# Reading a minibinder interface, one side chain at a time

The target is a DUF2507 domain-containing protein from Paenibacillus: MTEPFLEKVKLSLPVGLWIENCLSSGIPAAQLIDFIHHKDFATIVSKVDDPNMDMLDRLHTATEMNDPWERAMIEGYRFKFIHIGGVKRLLKLRFQLQEHKDYSQHENRLSGLRLTSDQKDMLEERIGSQWEMVAELQTDSYSTTIQIRLKNESC

The starting design is a 72-residue minibinder: MNENEKLTYKQAFELAEKLVETDEFKKILKKKMNSPKYLGYPTFMLIEDVLESPYDKKTLTLEGIKEAFKKN

In silico complex, binder last:
């Protein structure tokens, strides 16, 4: 391995979505990690976007898959792989963006998204190895929409 | 294994990989791989998408996986 300590942490799809749900609580990462280690999920569940997610089962899955979820919460991470359904879940969990309200799907592309600079940075970190964000409407100098689509290398 | 026995995600993934090698589910896989949703994706990504629904609904069993494959 040429860059072992510079490599971004990578998570399985269900583990990454679990981490994003936890982060949607607004609880600082260090406190989340402490709650999770003590299996004290009540506070987390009361604040997350998806309170129906089984926190203990997701923790067990992270352990079984050897996904370094603690490092992911502190250092950031990428999904090992994420399909378009997972991208939609990510947009809902972290940005409260909903299909048919805030964007649309056309084939294997999401269109009409309006994202802040910080939201674009987060997406590039999480999914940028597979997905690219491309400007759609260049005549609107005050804001543009973007399309999320697969990079050619994934085909 | 009992078709209603609860599986871990890892067990379900491994079982799904084996399932798509059977004649019935190989046809289902081929149909899904040709749809716009999965076009150009490797098989493991399709399997992960199929497992998402039964995972959250706590129906991660052999029967639940088979049902998830059959849904569009």
């Amino acid at each position: 391995m040429t860059e072992p300590f510079l490599e971004k942490v990578k998570l399985s799809l269900p583990v990454g979505l679990w981490i994003e749900n936890c982060l949607s609580s607004g609880i600082p990462a260090a406190q989340l990690i402490d709650f999770i280690h003590h299996k004290d999920f009540a506070t987390i569940v009361s604040k997350v976007d998806d309170p129906n997610m089984d926190m203990l089962d997701r923790l067990h899955t992270a352990t079984e898959m050897n996904d370094p979820w603690e490092r992911a919460m502190i250092e950031g991470y990428r999904f090992k792989f994420i399909h378009i359904g997972g991208v939609k879940r990510l947009l809902k969990l972290r940005f409260q963006l909903q299909e048919h309200k805030d964007y649309s799907q056309h084939e294997n592309r999401l269109s009409g998204l309006r994202l802040t600079s910080d939201q674009k940075d987060m997406l590039e970190e999480r999914i940028g190895s597979q997905w690219e964000m491309v400007a759609e409407l260049q005549t609107d100098s005050y804001s543009t929409t973007i399309q999320i689509r697969l990079k050619n290398e994934s085909c | 294994m009992n078709e209603n026995e609860k599986l871990t995600y890892k067990q379900a993934f491994e079982l799904a990989e084996k399932l798509v090698e059977t004649d019935e589910f190989k046809k289902i896989l081929k149909k899904k791989m040709n749809s716009p949703k999965y076009l150009g994706y490797p098989t493991f990504m399709l399997i992960e998408d199929v497992l998402e629904s039964p995972y959250d609904k706590k129906t991660l069993t052999l029967e639940g996986i088979k049902e998830a494959f059959k849904k569009n």

The target's site combines hydrophobic surface, including Leu13, Pro14, Phe81 and Ile82, with polar residues such as His83 and Asn108. Its Arg58 and Arg89 supply positive charge, while its Asp54 and Glu64 supply negative charge. Every structure and outcome here comes from computation, not from laboratory measurement.

Each candidate makes one edit to the incumbent, the best binder design so far.

## 1. p.Tyr55Ile

Tyr55, in the binder's third helix, rests against target Pro14 and Arg58 and hydrogen-bonds to target Thr61. Can p.Tyr55Ile be regarded as beneficial for engaging the target?

No, it is predicted to be detrimental, and the starting design stays. The candidate cannot be placed reliably on the target. A short, branched side chain may be a poor substitute for the broad aromatic ring.

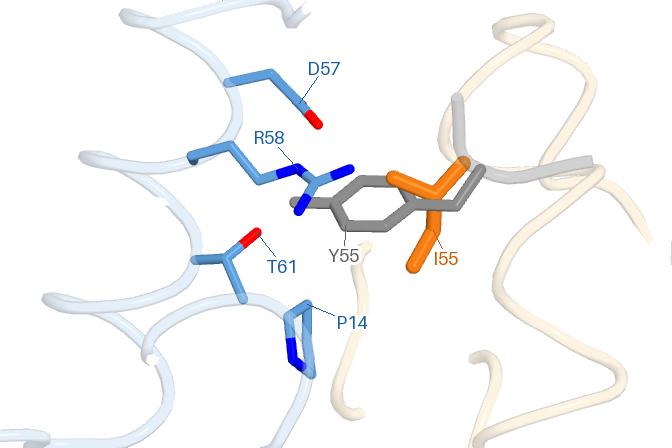
The p.Tyr55Ile edit, with the old side chain gray, the new one orange, and target Pro14, Asp57, Arg58 and Thr61 blue. Throughout, dashed lines are the polar contacts of just the one model drawn; only those that persist from model to model count as bonds in the text.

## 2. p.Lys10His

In the binder's first helix, Lys10 lies against target Glu64 and Met65. Does p.Lys10His reduce affinity for the target?

Yes, predicted affinity decreases, so Lys10 stays. The bound arrangement is uncertain, but histidine, shorter and usually neutral, may suit this acidic neighborhood less well than lysine.

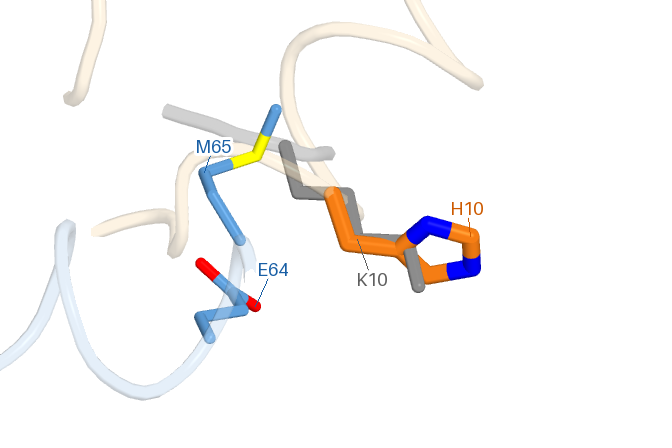
The p.Lys10His variant overlaid on the earlier design's pose, beside target Glu64 and Met65.

## 3. p.Asp49Glu

Binder Asp49, in the third helix, touches and hydrogen-bonds to target His83. Is the p.Asp49Glu variant predicted to bind more strongly?

Yes, it is predicted to bind far more strongly and becomes the incumbent. Glu49 still touches target His83, without the hydrogen bond. Binder Tyr9 gains contact with target Met65, binder Glu48 meets target Phe81, and the backbone of binder Leu39 hydrogen-bonds to target Asn108. The extra methylene may let the wider interface settle more comfortably.

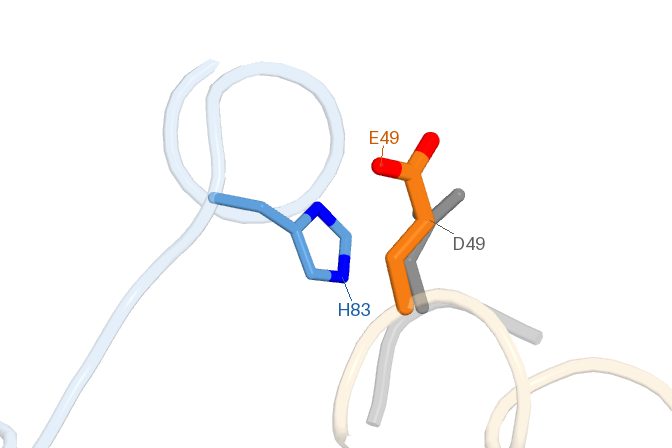
The p.Asp49Glu edit beside target His83.

## 4. p.Met45Ile

Met45, in the binder's third helix, nestles against target Ile82 and His83. How would p.Met45Ile change the interaction?

It would greatly weaken the modelled interaction, so Met45 stays. Ile45 contacts target Phe81 and His83, while binder Tyr55 loses target Asp57, and the hydrogen bond to target Asn108 passes from binder Leu39 to Tyr41. Branching near the backbone may fit this target loop less well than a flexible chain.

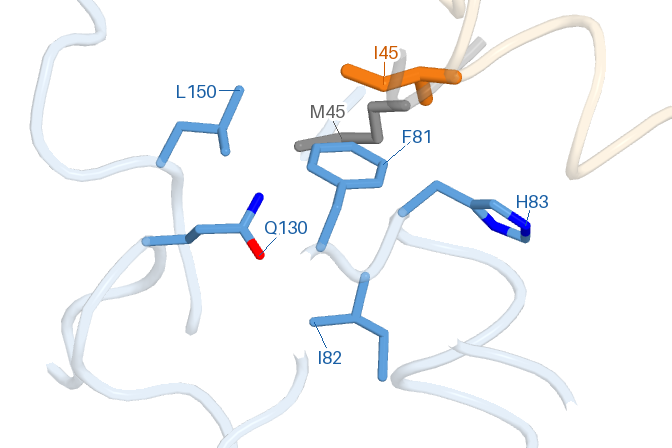
The p.Met45Ile edit with target Phe81, Ile82, His83, Gln130 and Leu150.

## 5. p.Glu48Gln

One helical turn along, binder Glu48 leans on target Leu13 and Phe81. Can p.Glu48Gln be considered beneficial?

No, it is predicted to be highly detrimental and is dropped. Gln48 only grazes target Leu13, Phe81, Ile82 and His83. Since the two side chains are similar in size, the loss probably reflects charge or hydrogen-bonding preferences.

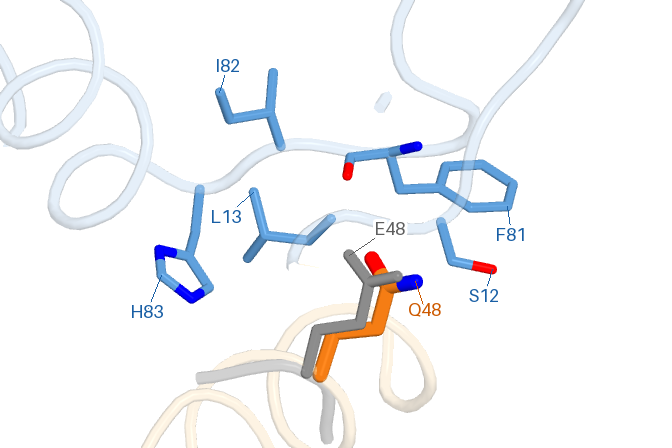
The p.Glu48Gln edit with target Ser12, Leu13, Phe81, Ile82 and His83.

## 6. p.Pro36Ser

Pro36 sits in a binder loop, touching target Glu107. Does p.Pro36Ser lower affinity?

Yes, computed affinity falls, and the incumbent stands. Ser36 makes no lasting contact with the target. Proline restricts the backbone, so it may help hold this loop in position.

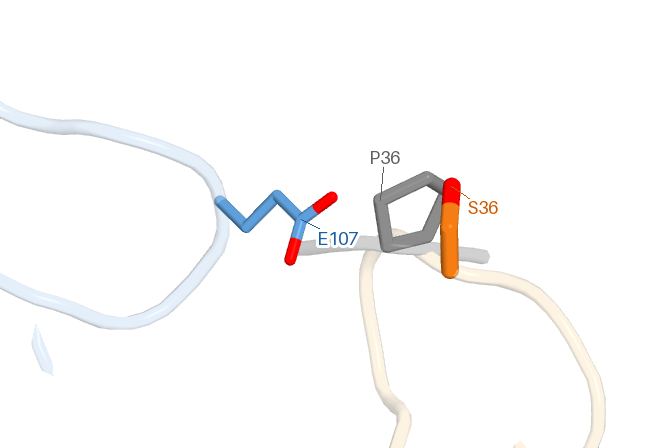
The p.Pro36Ser edit beside target Glu107.

## 7. p.Leu39Lys

In the same binder loop, Leu39 hydrogen-bonds through its backbone to target Asn108. Is the p.Leu39Lys variant expected to bind more strongly?

Yes, predicted binding is stronger, and the edit is carried forward. Lys39 keeps the backbone bond, while binder Glu48 gains contact with target His83 and a hydrogen bond to the backbone of target Ile82. Lysine forms no new salt bridge, so its benefit may be indirect.

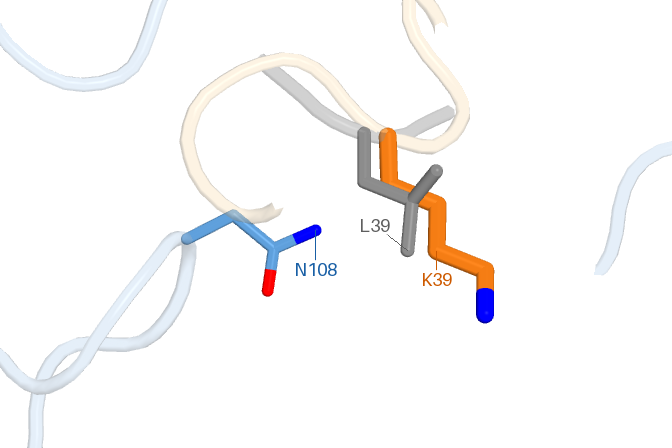
The p.Leu39Lys edit beside target Asn108.

## 8. p.Thr8Arg

Just before the binder's first helix, Thr8 touches and hydrogen-bonds to target Glu64. How would p.Thr8Arg alter the interaction?

It would sharply weaken predicted binding, so Thr8 remains. No dependable bound arrangement emerges. Although arginine complements glutamate in charge, threonine may offer a better-placed hydrogen bond or help cap the helix.

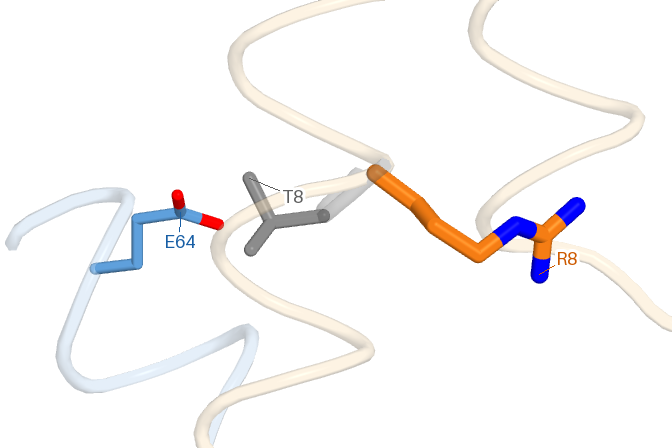
The p.Thr8Arg variant overlaid on the earlier design's pose, beside target Glu64.

## 9. p.Asp56Leu

Asp56, in the binder's third helix, forms salt bridges with target Arg58 and Arg89. Can p.Asp56Leu be regarded as helpful?

No, it is predicted to be largely inconsequential, and the incumbent keeps Asp56. Leu56 merely brushes target Arg58. Binder Glu52 also loses its bridge to target Arg89, and binder Glu48 loses contacts, while binder Met45 reaches target Gln130. The bridges may contribute little overall, or the new packing may compensate.

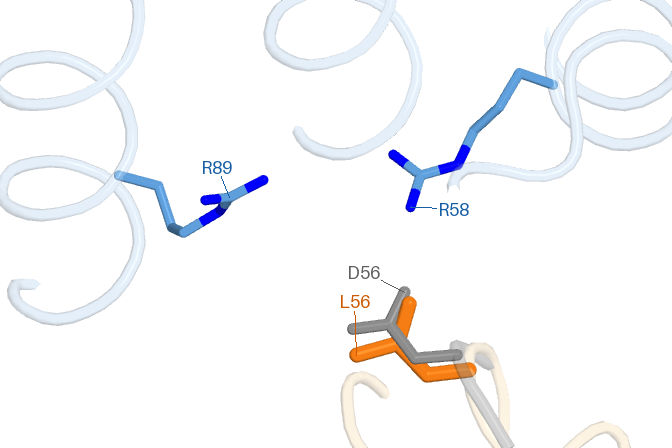
The p.Asp56Leu edit with target Arg58 and Arg89.

## 10. p.Phe44Trp

Early in the third helix, binder Phe44 meets target Phe81. Does p.Phe44Trp reduce affinity?

Yes, predicted affinity drops steeply, and the edit is discarded. Trp44 still meets target Phe81, so the contacts alone do not explain the result. The larger ring system may be hard to accommodate.

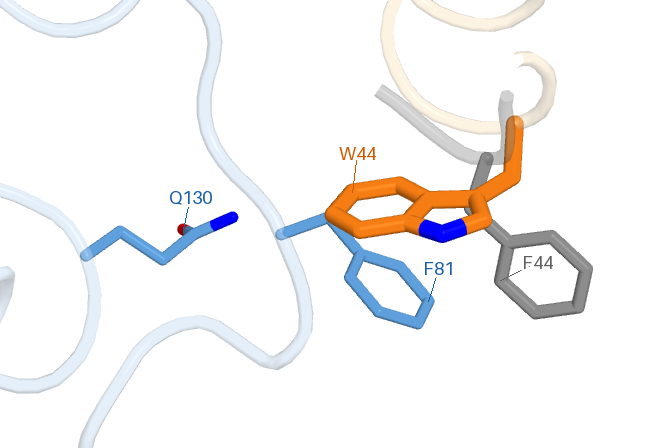
The p.Phe44Trp edit with target Phe81 and Gln130.

## 11. p.Glu52Asp

From the third helix, binder Glu52 hydrogen-bonds to target His83 and forms a salt bridge with target Arg89. Is the p.Glu52Asp variant predicted to bind more tightly?

No, it appears comparable, and Glu52 stays. The shorter Asp52 retains the hydrogen bond but loses the bridge, again suggesting that this charge pair is dispensable.

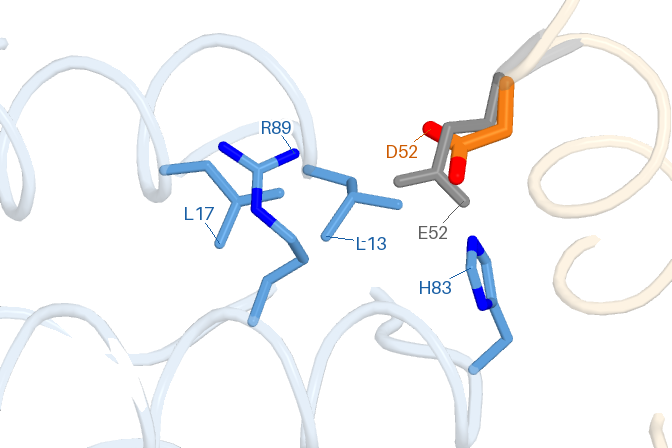
The p.Glu52Asp edit with target Leu13, Leu17, His83 and Arg89.

## 12. p.Gln11Met

Gln11, in the binder's first helix, makes only glancing contact with target Glu64. How would p.Gln11Met affect the interaction?

It would weaken the computed interaction substantially, so Gln11 is retained. Met11 finds no consistent partner. Some packing is gained elsewhere, but binder Lys10 loses its backbone hydrogen bond to target Glu64, and binder Glu48 loses its links to target Ile82 and His83. A peripheral residue may thus influence how the whole binder sits.

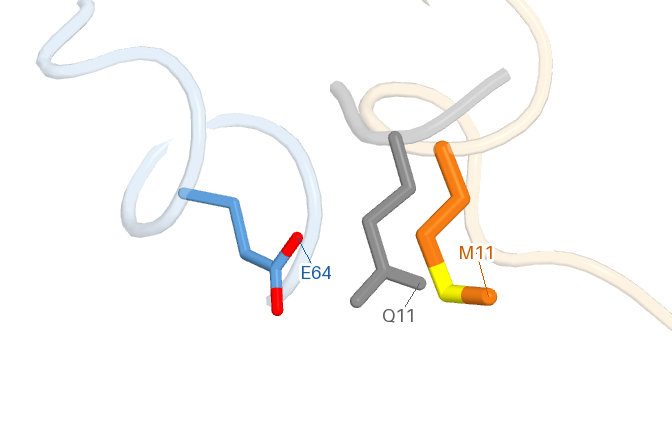
The p.Gln11Met edit beside target Glu64.

## 13. p.Asp56Trp

Binder Asp56 still pairs with target Arg58 and Arg89. Can p.Asp56Trp be counted as beneficial?

No, it is predicted to be strongly detrimental and is set aside. Trp56 has no persistent target contact, binder Tyr55 loses its packing against target Pro14 and Asp57, and binder Lys57 approaches the like-charged target Arg58. Because leucine is tolerated here, tryptophan's bulk is a likelier cause than the missing salt bridges.

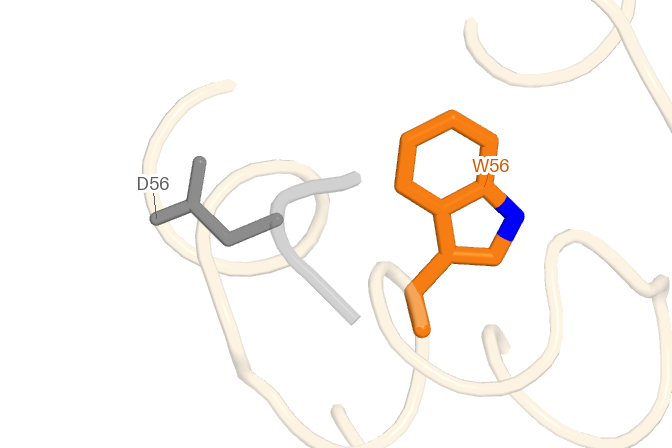
The p.Asp56Trp edit, with the old binder overlaid on the new pose and no target residue near enough to draw.

## 14. p.Met45Tyr

In the incumbent, binder Met45 contacts target Ile82, His83 and Leu150. Does p.Met45Tyr diminish affinity?

Yes, modelled affinity decreases, and methionine stays. Tyr45 touches target Phe81, Ile82 and His83 but not Leu150, and binder Glu48 loses its hydrogen bond to the target Ile82 backbone. Like isoleucine, a rigid ring may follow this surface less well than methionine.

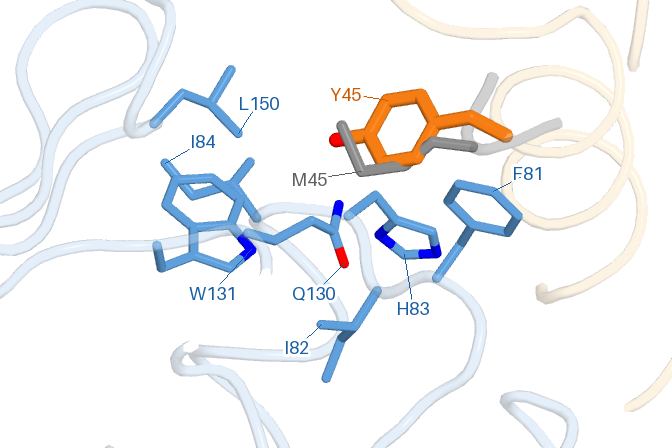
The p.Met45Tyr edit with target Phe81, Ile82, His83, Ile84, Gln130, Trp131 and Leu150.

## 15. p.Tyr55Arg

Binder Tyr55 now lies against target Pro14, Asp57 and Arg58, hydrogen-bonding to the target's Thr61 and Asp57 backbone. Is the p.Tyr55Arg variant predicted to bind more strongly?

No, its predicted binding is weaker, so the incumbent holds. Arg55 sits close to target Arg58, and binder Asp56 loses its bridge to target Arg89. Charge repulsion may add to the cost of removing the aromatic ring.

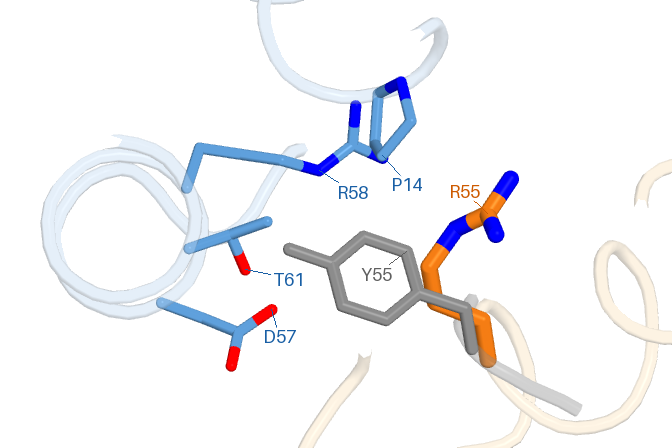
The p.Tyr55Arg edit with target Pro14, Asp57, Arg58 and Thr61.

## 16. p.Lys37His

Lys37, in a binder loop, skims target Glu107 and Asn108. How would p.Lys37His change the interaction?

It would likely leave predicted binding unchanged, and Lys37 stays. His37 lightly brushes the same residues, plus target Ile84 and Gln105. Neither side chain seems to engage closely enough to matter much.

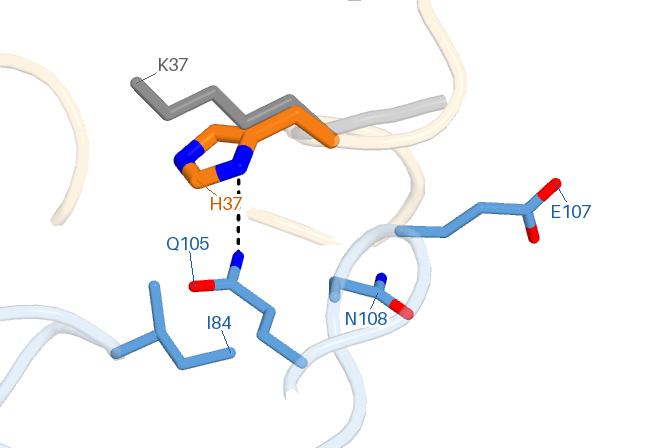
The p.Lys37His edit with target Ile84, Gln105, Glu107 and Asn108.

## 17. p.Phe44Pro

Binder Phe44 still rests on target Phe81. Can p.Phe44Pro be regarded as beneficial for engagement?

Yes, it is predicted to be beneficial, and this candidate becomes the incumbent. Pro44 keeps the contact with target Phe81, now joined by binder Pro42 and Met45. Binder Met45 also trades target Leu150 for Gln130, while binder Glu48 loses its links to target Ile82 and His83. Proline is often tolerated near the start of a helix, and its compact ring may let its neighbors close in where tryptophan would not.

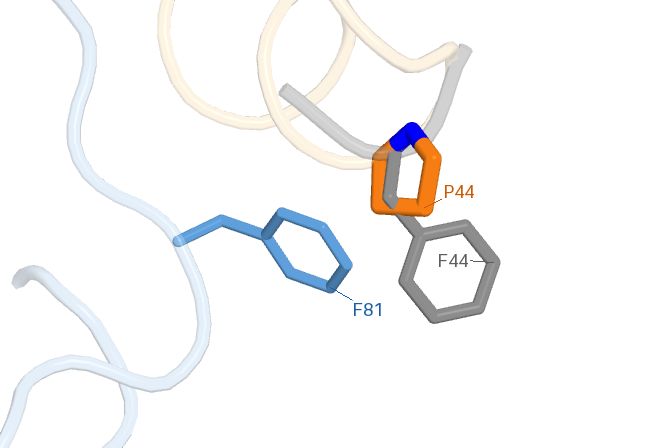
The p.Phe44Pro edit beside target Phe81.

## 18. p.Met45Tyr alongside Pro44

With proline next door, binder Met45 touches target Phe81, Ile82, His83 and Gln130. Does p.Met45Tyr reduce affinity in this setting?

Yes, predicted affinity falls sharply, and Met45 remains. Tyr45 adds a hydrogen bond to target Gln130 but gives up target His83. Binder Pro42 loses target Phe81, and binder Tyr55 loses target Asp57. The ring may disrupt the close fit that proline allows.

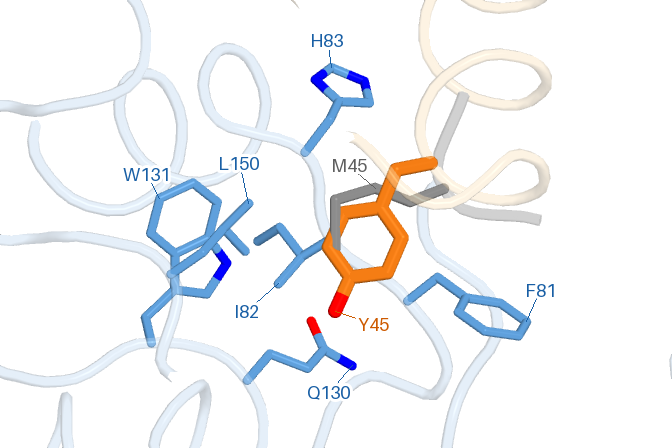
The p.Met45Tyr edit with target Phe81, Ile82, His83, Gln130, Trp131 and Leu150.

## 19. p.Tyr55Phe

Binder Tyr55 contacts target Pro14, Asp57 and Arg58 and hydrogen-bonds to target Thr61. Is the p.Tyr55Phe variant predicted to bind more strongly?

No, it appears comparable, and Tyr55 is kept. Phe55 preserves the packing without the hydrogen bond. Together with the isoleucine and arginine results, this suggests that the ring matters more than the hydroxyl.

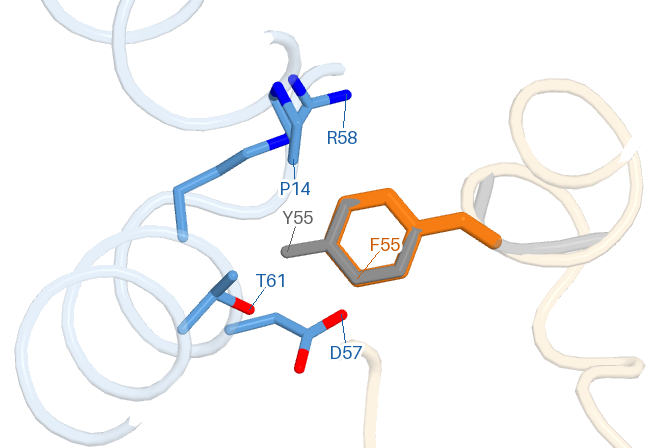
The p.Tyr55Phe edit with target Pro14, Asp57, Arg58 and Thr61.

## What this target wants from a binder

The best design of the series carries p.Leu39Lys, p.Phe44Pro and p.Asp49Glu: MNENEKLTYKQAFELAEKLVETDEFKKILKKKMNSPKYKGYPTPMLIEEVLESPYDKKTLTLEGIKEAFKKN

It ranks far above the starting design, and its interface is predicted with confidence.

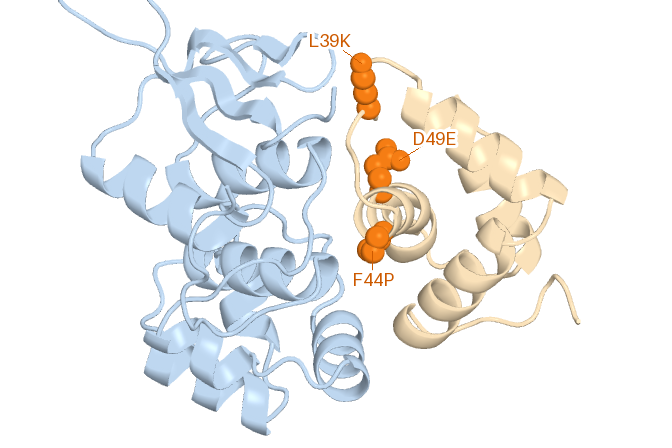
The final complex, with the target pale blue, the binder pale orange, and side chains that differ from the start as orange spheres.

The predictions favor a close fit around the target loop from Phe81 to His83. On the binder, that means compact proline at 44, flexible methionine at 45, and glutamates at 48 and 49. They also favor an aromatic ring at binder position 55, either tyrosine or phenylalanine, against target Pro14 and Arg58.

Near target Glu64, the preferred binder residues are polar Thr8 and Gln11 and positively charged Lys10. Binder Pro36 and Lys39 suit the loop facing target Glu107 and Asn108. There is more latitude at binder positions 37, 52 and 56, which tolerate histidine, aspartate and leucine, respectively.

The predictions argue against tryptophan at binder position 44 or 56, isoleucine or tyrosine at 45, a neutral amide at 48, and isoleucine or arginine at 55. They likewise disfavor binder Arg8, His10, Met11 and Ser36. Across these candidates, side-chain fit appears to matter more than keeping the salt bridges to the target's arginines.